# Mutating a minibinder against a peptidyl-glycine alpha-amidating monooxygenase-like protein

Target sequence: MYLMMSVNTVIPPGEKVVDADIACHYKRFPMHLFAYRVHTHKLGKVVSGYRVRNGQWTLVGRQSPQLPQAFYPVEHPVDVSYDDILAARCVFSGEGRTTETHIG

Starting binder sequence: NINNAVVADFDDLEETVGEPQTVESEDKDGETYIFTLTVTKTDNPDLYDYELIIEYPDGDEEIDDFVGPLSDNGLEIQ

The predicted pose of the binder on its target:
């Protein structure tokens, strides 16, 4: 299981869309991604994960973190090799909140 | 890490069932996060209990419990 976590994310109150983007260099043995899980605080709306290679973005998975917590199948399994970038976008909403929410 | 991300890679889940694995990771500012994963069998042979403990630099702790298939080749995004 390869885990990526966004840290130090702040969700302003009343903001409809807040993006938290993360990326890392993959520096381990080649792996083939068959499953993915997304998890956020209650304000999370959508999470997507990608392999980036030579400027090309390949979707690993996209899901609402408010749906059942599970490992979902990667529709088209993705190989990840040394020097690839793994990237993710976490989308939050502060709509209906009156104070900041700190995530991470 | 390229930005505000921390990473933990948990290898050999099948071989370490019932044994906690601990991974330390640093953010871009050098703050340390400690991840401890324990995977245990359920009465269903296709499902495992996952316990993920996250220790934050300030001493706070988060526990994430979930159920799923054994996902040695899985991507976890938080």
């Amino acid at each position: 299981m390869y885990l990526m976590m966004s840290v130090n994310t702040v969700i302003p109150p009343g903001e409809k869309v807040v993006d938290a983007d993360i990326a890392c260099h993959y520096k381990r043995f080649p792996m083939h991604l068959f499953a993915y899980r997304v998890h956020t605080h209650k304000l999370g709306k959508v999470v997507s994960g990608y392999r980036v290679r030579n400027g090309q973005w390949t979707l690993v998975g996209r899901q609402s973190p408010q749906l059942p917590q599970a490992f979902y199948p990667v529709e088209h399994p993705v190989d990840v090799s040394y020097d690839d970038i793994l990237a993710a976008r976490c989308v939050f909403s502060g709509e209906g909140r009156t104070t900041e929410t700190h995530i991470g | 890490n390229i930005n505000n991300a921390v990473v933990a890679d948990f290898d050999d889940l099948e071989e370490t069932v019932g044994e906690p694995q601990t991974v330390e990771s640093e953010d871009k500012d050098g703050e340390t996060y400690i991840f401890t994963l324990t995977v245990t069998k359920t009465d269903n042979p296709d499902l495992y209990d996952y316990e993920l403990i996250i220790e934050y630099p300030d001493g706070d702790e988060e526990i994430d419990d979930f159920v799923g298939p054994l996902s040695d080749n899985g991507l976890e995004i938080q």

The target is an amniote peptidyl-glycine alpha-amidating monooxygenase-like protein, possibly a single domain of it. The 78-residue binder meets it largely through strand pairing. The binder's first strand runs along target Met1 to Met5, while its sixth lies between target Tyr2 to Ser6 and Ala35 to His39, hydrogen bonding to both backbones.

All structures and binding changes here are computed predictions, not measurements. Each variant is built from the working design, the best so far, and compared with it.

## F10W and Y50M

With F10W and Y50M, predicted affinity is essentially unchanged. On the binder's first strand, Trp10 keeps the backbone hydrogen bond and packing with target Met1, and its larger ring also reaches Leu3. On the fourth strand, Met50 only grazes target Phe71, where tyrosine had packed. Gain and loss may offset each other, and the starting sequence remains the working design.

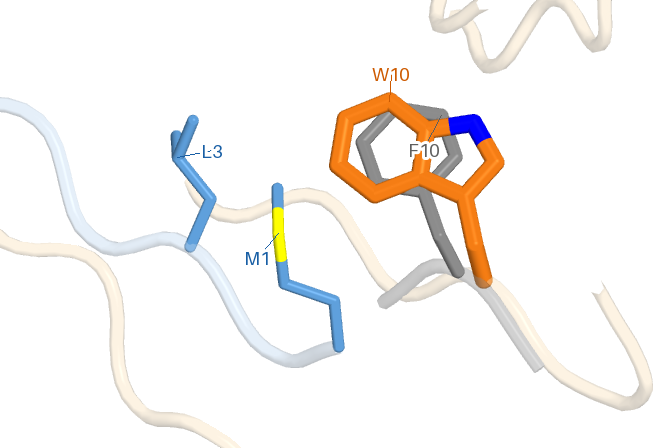
F10W beside target Met1 and Leu3, with the old side chain in gray, the new one in orange and target residues in blue. The close-ups each come from a single predicted structure, whose polar contacts are dashed; some don't hold up in repeat predictions, and the text doesn't count them.

## I2F and A8I

Combining I2F and A8I makes no appreciable difference to predicted binding, so neither is kept. Binder Ile2, in a loop, hydrogen bonded to target Ala23 and lay against Ala23, Cys24, His25 and Ile85. Phenylalanine retains only the packing with Ala23. Binder Ile8 preserves the backbone bond to target Leu3 but loses the packing there. The loop's contacts appear fairly dispensable.

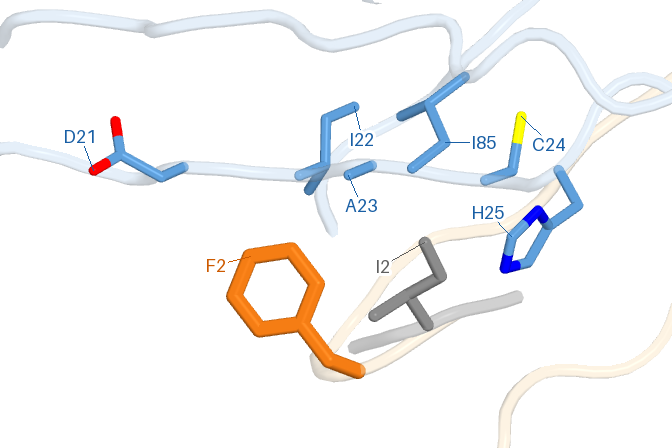
I2F with target Asp21 to His25 and Ile85.

## N3M and Y50M

The N3M and Y50M variant is predicted to bind about as tightly as the working design, which stays in place. Binder Asn3 hydrogen bonded to the backbone of target Asp21 and Ala23 and touched Ile22. Methionine, lacking the side-chain amide, makes only a backbone bond to Ala23. Binder Met50 does rest against target Phe71 this time, with no evident benefit.

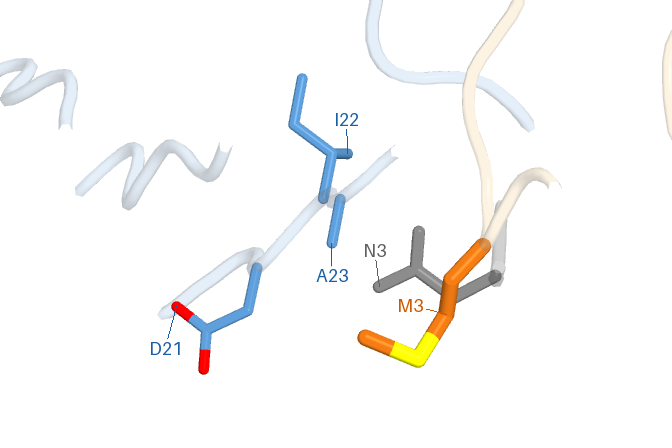
N3M next to target Asp21, Ile22 and Ala23.

## N3I and A8F

Together, N3I and A8F are predicted to destabilize the complex severely, and both are discarded. The binder cannot be placed reliably on the target, so there are no new contacts to interpret. A bulky ring may fit poorly where binder Ala8 met target Leu3, or branched isoleucine may distort the loop, but either explanation is conjecture.

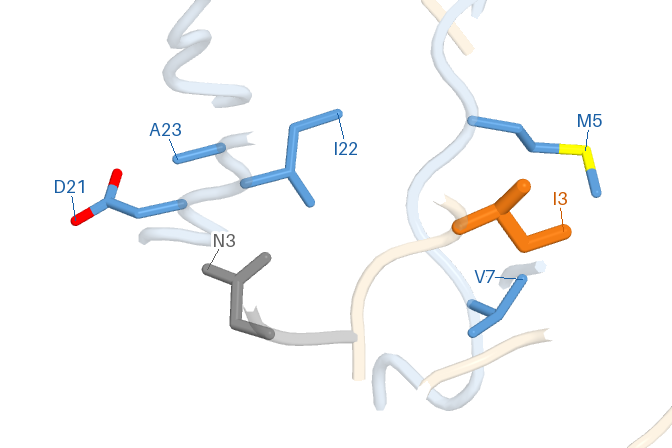
N3I, overlaid on the working design's pose, near target Met5, Val7 and Asp21 to Ala23.

## L52F and N73I

Predicted affinity holds steady with L52F and N73I. On the binder's fourth strand, Phe52 touches target Leu3 as leucine did. In the loop before the sixth strand, Ile73 keeps asparagine's contacts with target His32 and Phe34 and adds Leu33. The extra hydrophobic surface brings no net advantage, and the pair is set aside.

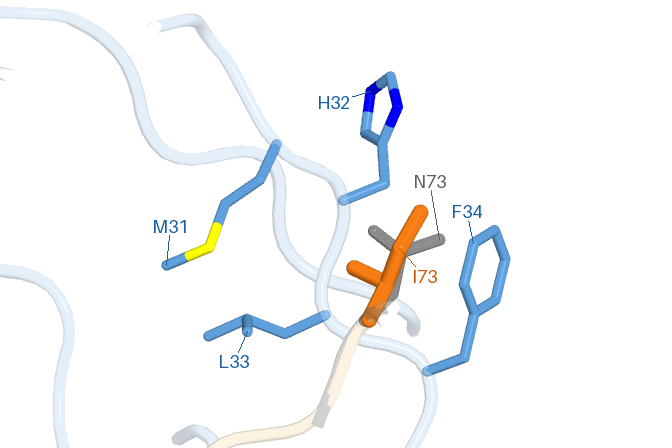
N73I alongside target Met31 to Phe34.

## A5V and E76D

A5V with E76D is predicted to boost binding. Binder Ala5 touched only target Ile22, whereas the larger valine also reaches Met4. On the sixth strand, Asp76 preserves all of glutamate's contacts, including backbone bonds to target Tyr2 and Met4 and the salt bridge to Arg37. Elsewhere, hydrogen bonds form from binder Glu62 to target His39 and from binder Val67 to target Phe71.

Valine may fill hydrophobic space better, or the shorter acid may let neighboring strands settle closer. Their effects cannot be separated, and both enter the working design.

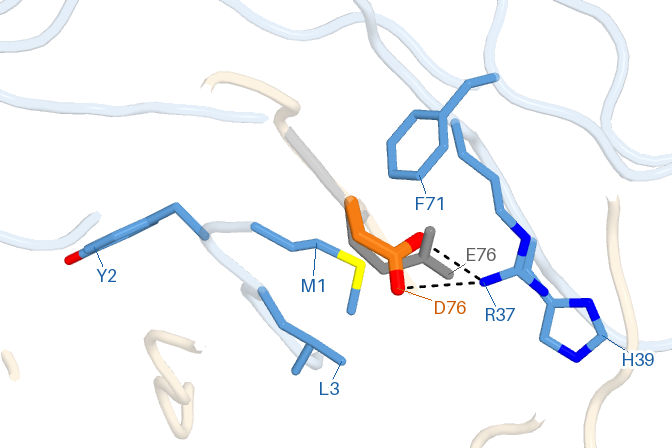
E76D among target Met1, Tyr2, Leu3, Arg37, His39 and Phe71.

## V6F and L37I

Predicted affinity decreases sharply with V6F and L37I, and neither is retained. Binder Phe6 keeps its backbone bond to target Met5 and its contact with Val7, but loses valine's packing against Met5. Binder Ile37 still touches target Met1. The binder's opening loop also loses contacts with target Asp21, Cys24 and His25. Valine's compact, strand-favoring shape may matter here, though these modest changes do not fully explain so large a drop.

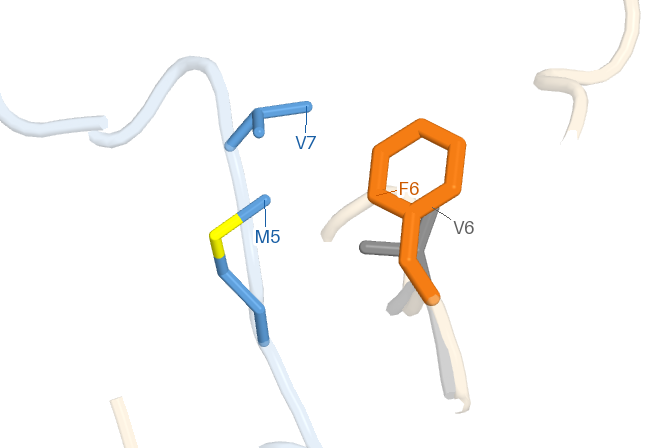
V6F beside target Met5 and Val7.

## D9Y and L13R

Introducing D9Y and L13R leaves predicted binding about level, so the working design stands. Binder Tyr9 still lies against target Tyr2 and Arg28 but, being neutral, cannot make aspartate's salt bridge. Binder Asp11 loses its bridge to that arginine too. Loop position 13 goes from brushing target Met1 to having no consistent partner. The bridges may contribute little, or new backbone contacts with target Met1 and Gln69 may compensate.

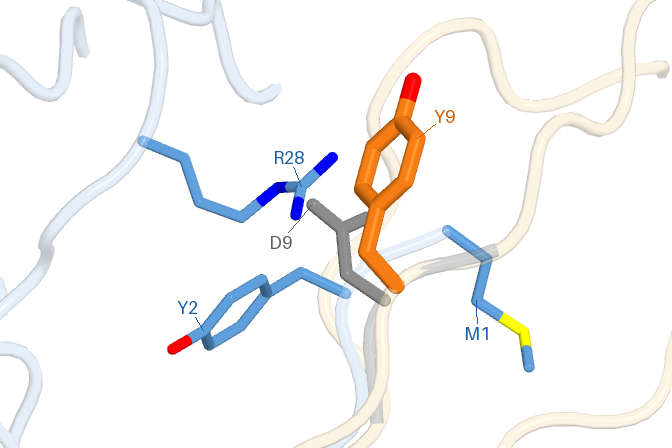
D9Y with target Met1, Tyr2 and Arg28.

## Y50F and I77T

The variant carrying Y50F and I77T is predicted to bind more weakly and is dropped. Binder Phe50 maintains contact with target Phe71. Binder Thr77, like isoleucine, bonds to the backbone of target Arg37 and His39 and sits against Val47 and Ala88. Those nonpolar side chains offer a hydroxyl no partner, so the smaller, more polar threonine is a plausible cause, although it is not tested alone.

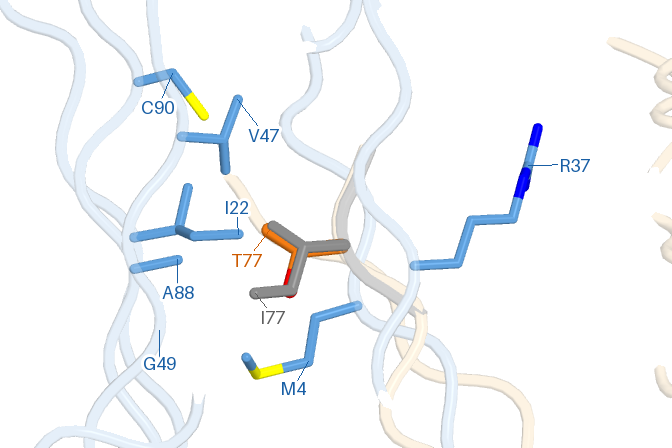
I77T surrounded by target residues including Met4, Val47, Ala88 and Cys90.

## V5M and F66D

V5M and F66D have little net effect on predicted affinity and are not carried forward. Methionine at binder position 5 extends to target Ala23 and Cys24, while binder Ile2 loses its packing there, suggesting competition for one surface. On the fifth strand, Asp66 trades phenylalanine's contact with target Phe71 for a salt bridge to Arg37 and a hydrogen bond to the Ala70 backbone.

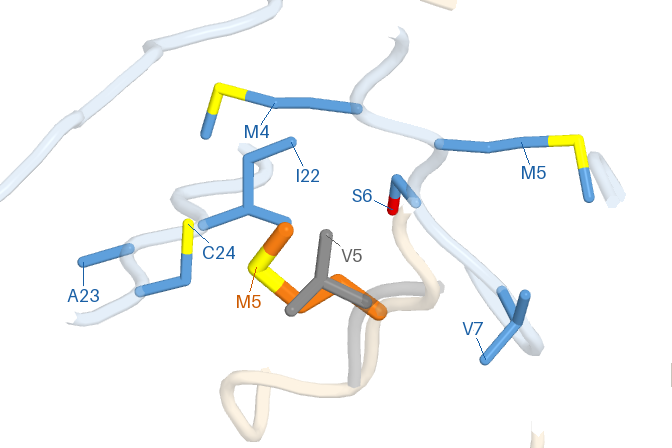
V5M near target Met4 to Val7 and Ile22 to Cys24.

## D9E and Y33A

The complex is predicted to be about equally stable with D9E and Y33A, leaving the working design as it is. Binder Glu9 conserves the charge and the salt bridge to target Arg28. On the third strand, removing the Tyr33 ring gives up most of its contact with target Met5 and Val7. Binder Tyr56 now meets target Met5, perhaps covering part of the loss.

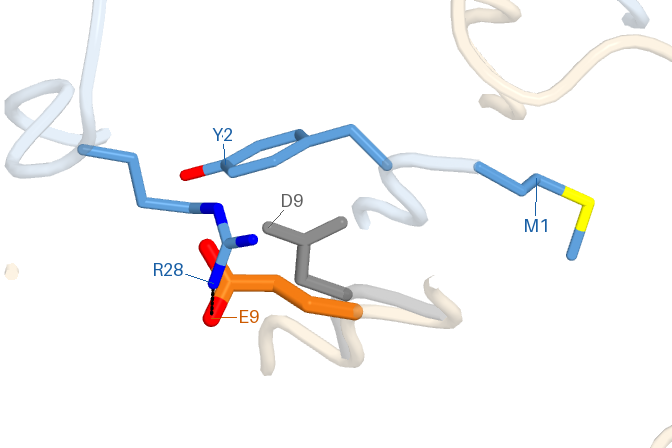
D9E beside target Met1, Tyr2 and Arg28.

## L52F and N73D

Pairing L52F with N73D yields similar predicted affinity, and neither is adopted. Binder Phe52 reaches target Met1 as well as Leu3. Binder Asp73 holds the backbone bond to target Phe34 while its packing shifts from His32 to Phe34. That bond survives with asparagine, isoleucine or aspartate, which may explain why the position accepts such different chemistry.

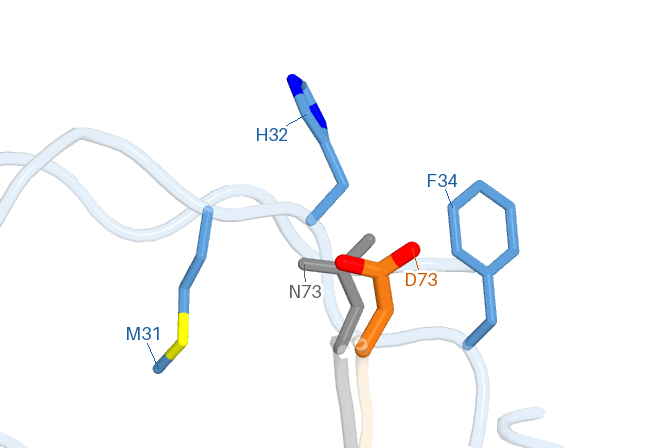
N73D with target Met31, His32 and Phe34.

## V5Y and D72R

Predicted binding scarcely moves with V5Y and D72R, so both are left behind. Binder Tyr5 gives up target Met4 but gains Ala23 and Cys24, with a hydrogen bond to the Ala23 backbone. Binder Ile2 again cedes contacts nearby. Reversing the charge at loop position 72 leaves its backbone bond to target Met1 intact, suggesting that this side chain matters little.

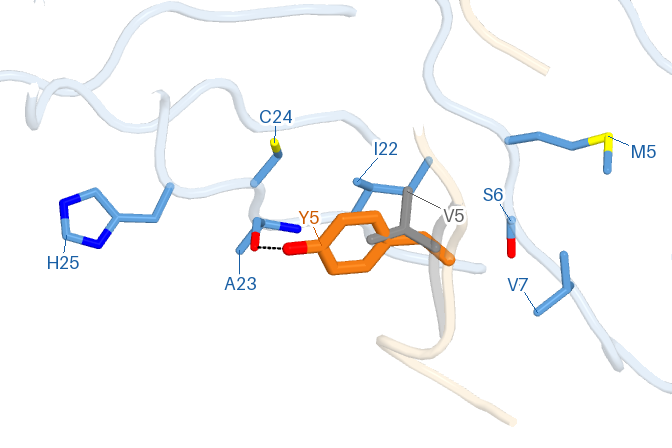
V5Y near target Met5 to Val7 and Ile22 to His25.

## D72S and G74L

Predicted affinity increases with D72S and G74L, and both join the working design. Binder Ser72 makes the same backbone bond to target Met1 as aspartate did. On the sixth strand, Gly74 offered only a backbone bond to target Tyr2. Leucine keeps it and nestles among target Met1, Phe34, Ala35 and Phe71, while binder Val67 and Pro69 gain contacts nearby. Filling this hydrophobic pocket is the likeliest explanation, though serine may also contribute.

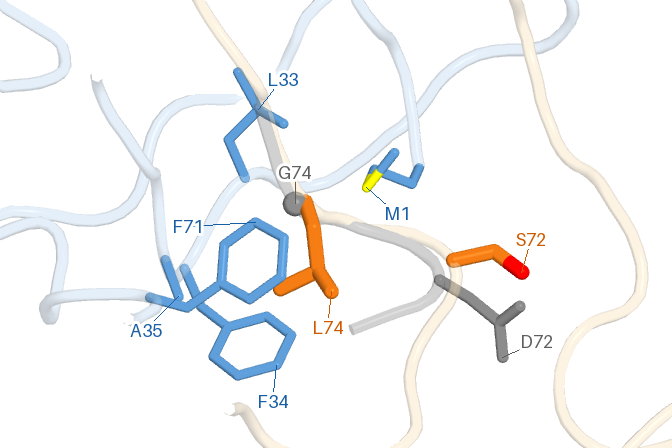
G74L and D72S with target Met1, Leu33, Phe34, Ala35 and Phe71.

## V5Q and L74D

V5Q and L74D are predicted to diminish binding greatly, and the working design keeps its valine and leucine. Binder Gln5 makes much the same contacts as the tolerated tyrosine did. Binder Asp74 remains against target Ala35 and Phe71 but loses Met1 and Phe34, and the preceding binder loop also loses packing with Phe34. Stripping water from a charge among nonpolar residues is costly, which points to position 74 without isolating it.

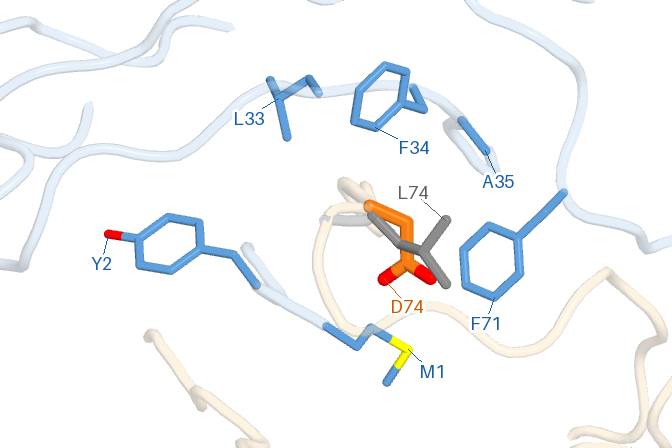
L74D among target Met1, Tyr2, Leu33 to Ala35 and Phe71.

## F10L and F66Y

With F10L and F66Y, predicted affinity is neither clearly higher nor lower, and the pair is not taken up. Binder Leu10 retains its backbone bond to target Met1, and binder Tyr66 still touches target Arg37, Gln69 and Phe71. Both lose their packing against Met1, which may be affordable because other binder residues, including Leu74, also cover it.

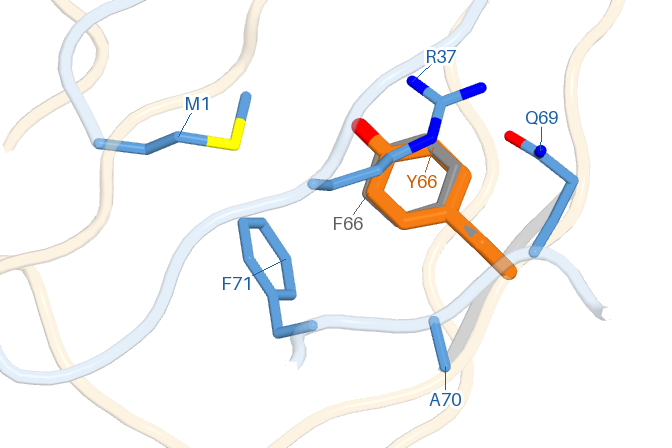
F66Y beside target Met1, Arg37 and Gln69 to Phe71.

## The resulting design

The best design overall carries A5V, D72S, G74L and E76D. It is predicted to bind far more tightly than the starting binder, and its interface is modelled with confidence.

Final binder sequence: NINNVVVADFDDLEETVGEPQTVESEDKDGETYIFTLTVTKTDNPDLYDYELIIEYPDGDEEIDDFVGPLSSNLLDIQ

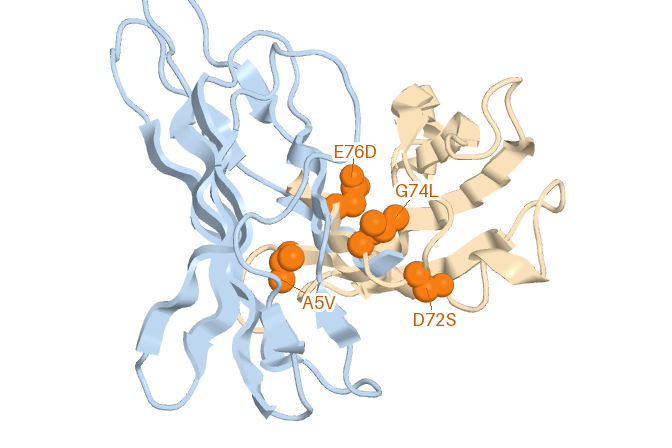
The whole final complex, with the target in pale blue, the binder in pale orange and side chains that differ from the start as orange spheres.

## What this target wants from a binder

The predictions favor a binder that pairs backbones with the target through positions 6, 8 and 10 and along 74 to 78. Hydrophobic side chains appear to anchor that sixth strand: Leu74 among target Met1, Phe34, Ala35 and Phe71, Leu75 against target Tyr2, Met4, Leu33 and Val60, and Ile77 against target Val47 and Ala88. Binder acids Asp64 and Asp76 complement target Arg37, although positions 64 and 75 are never varied.

On the binder's first strand, the favored design has valines at 5 and 6, and larger residues at 5 show no advantage. Binder positions 9, 10, 66, 72 and 73 look permissive, so added contacts there need not raise predicted affinity.

The predictions argue against a charge at binder position 74, a small polar residue at 77, a bulky ring at 6, and Ile3 combined with Phe8. Each of these cautions is inferred from mutations made in pairs.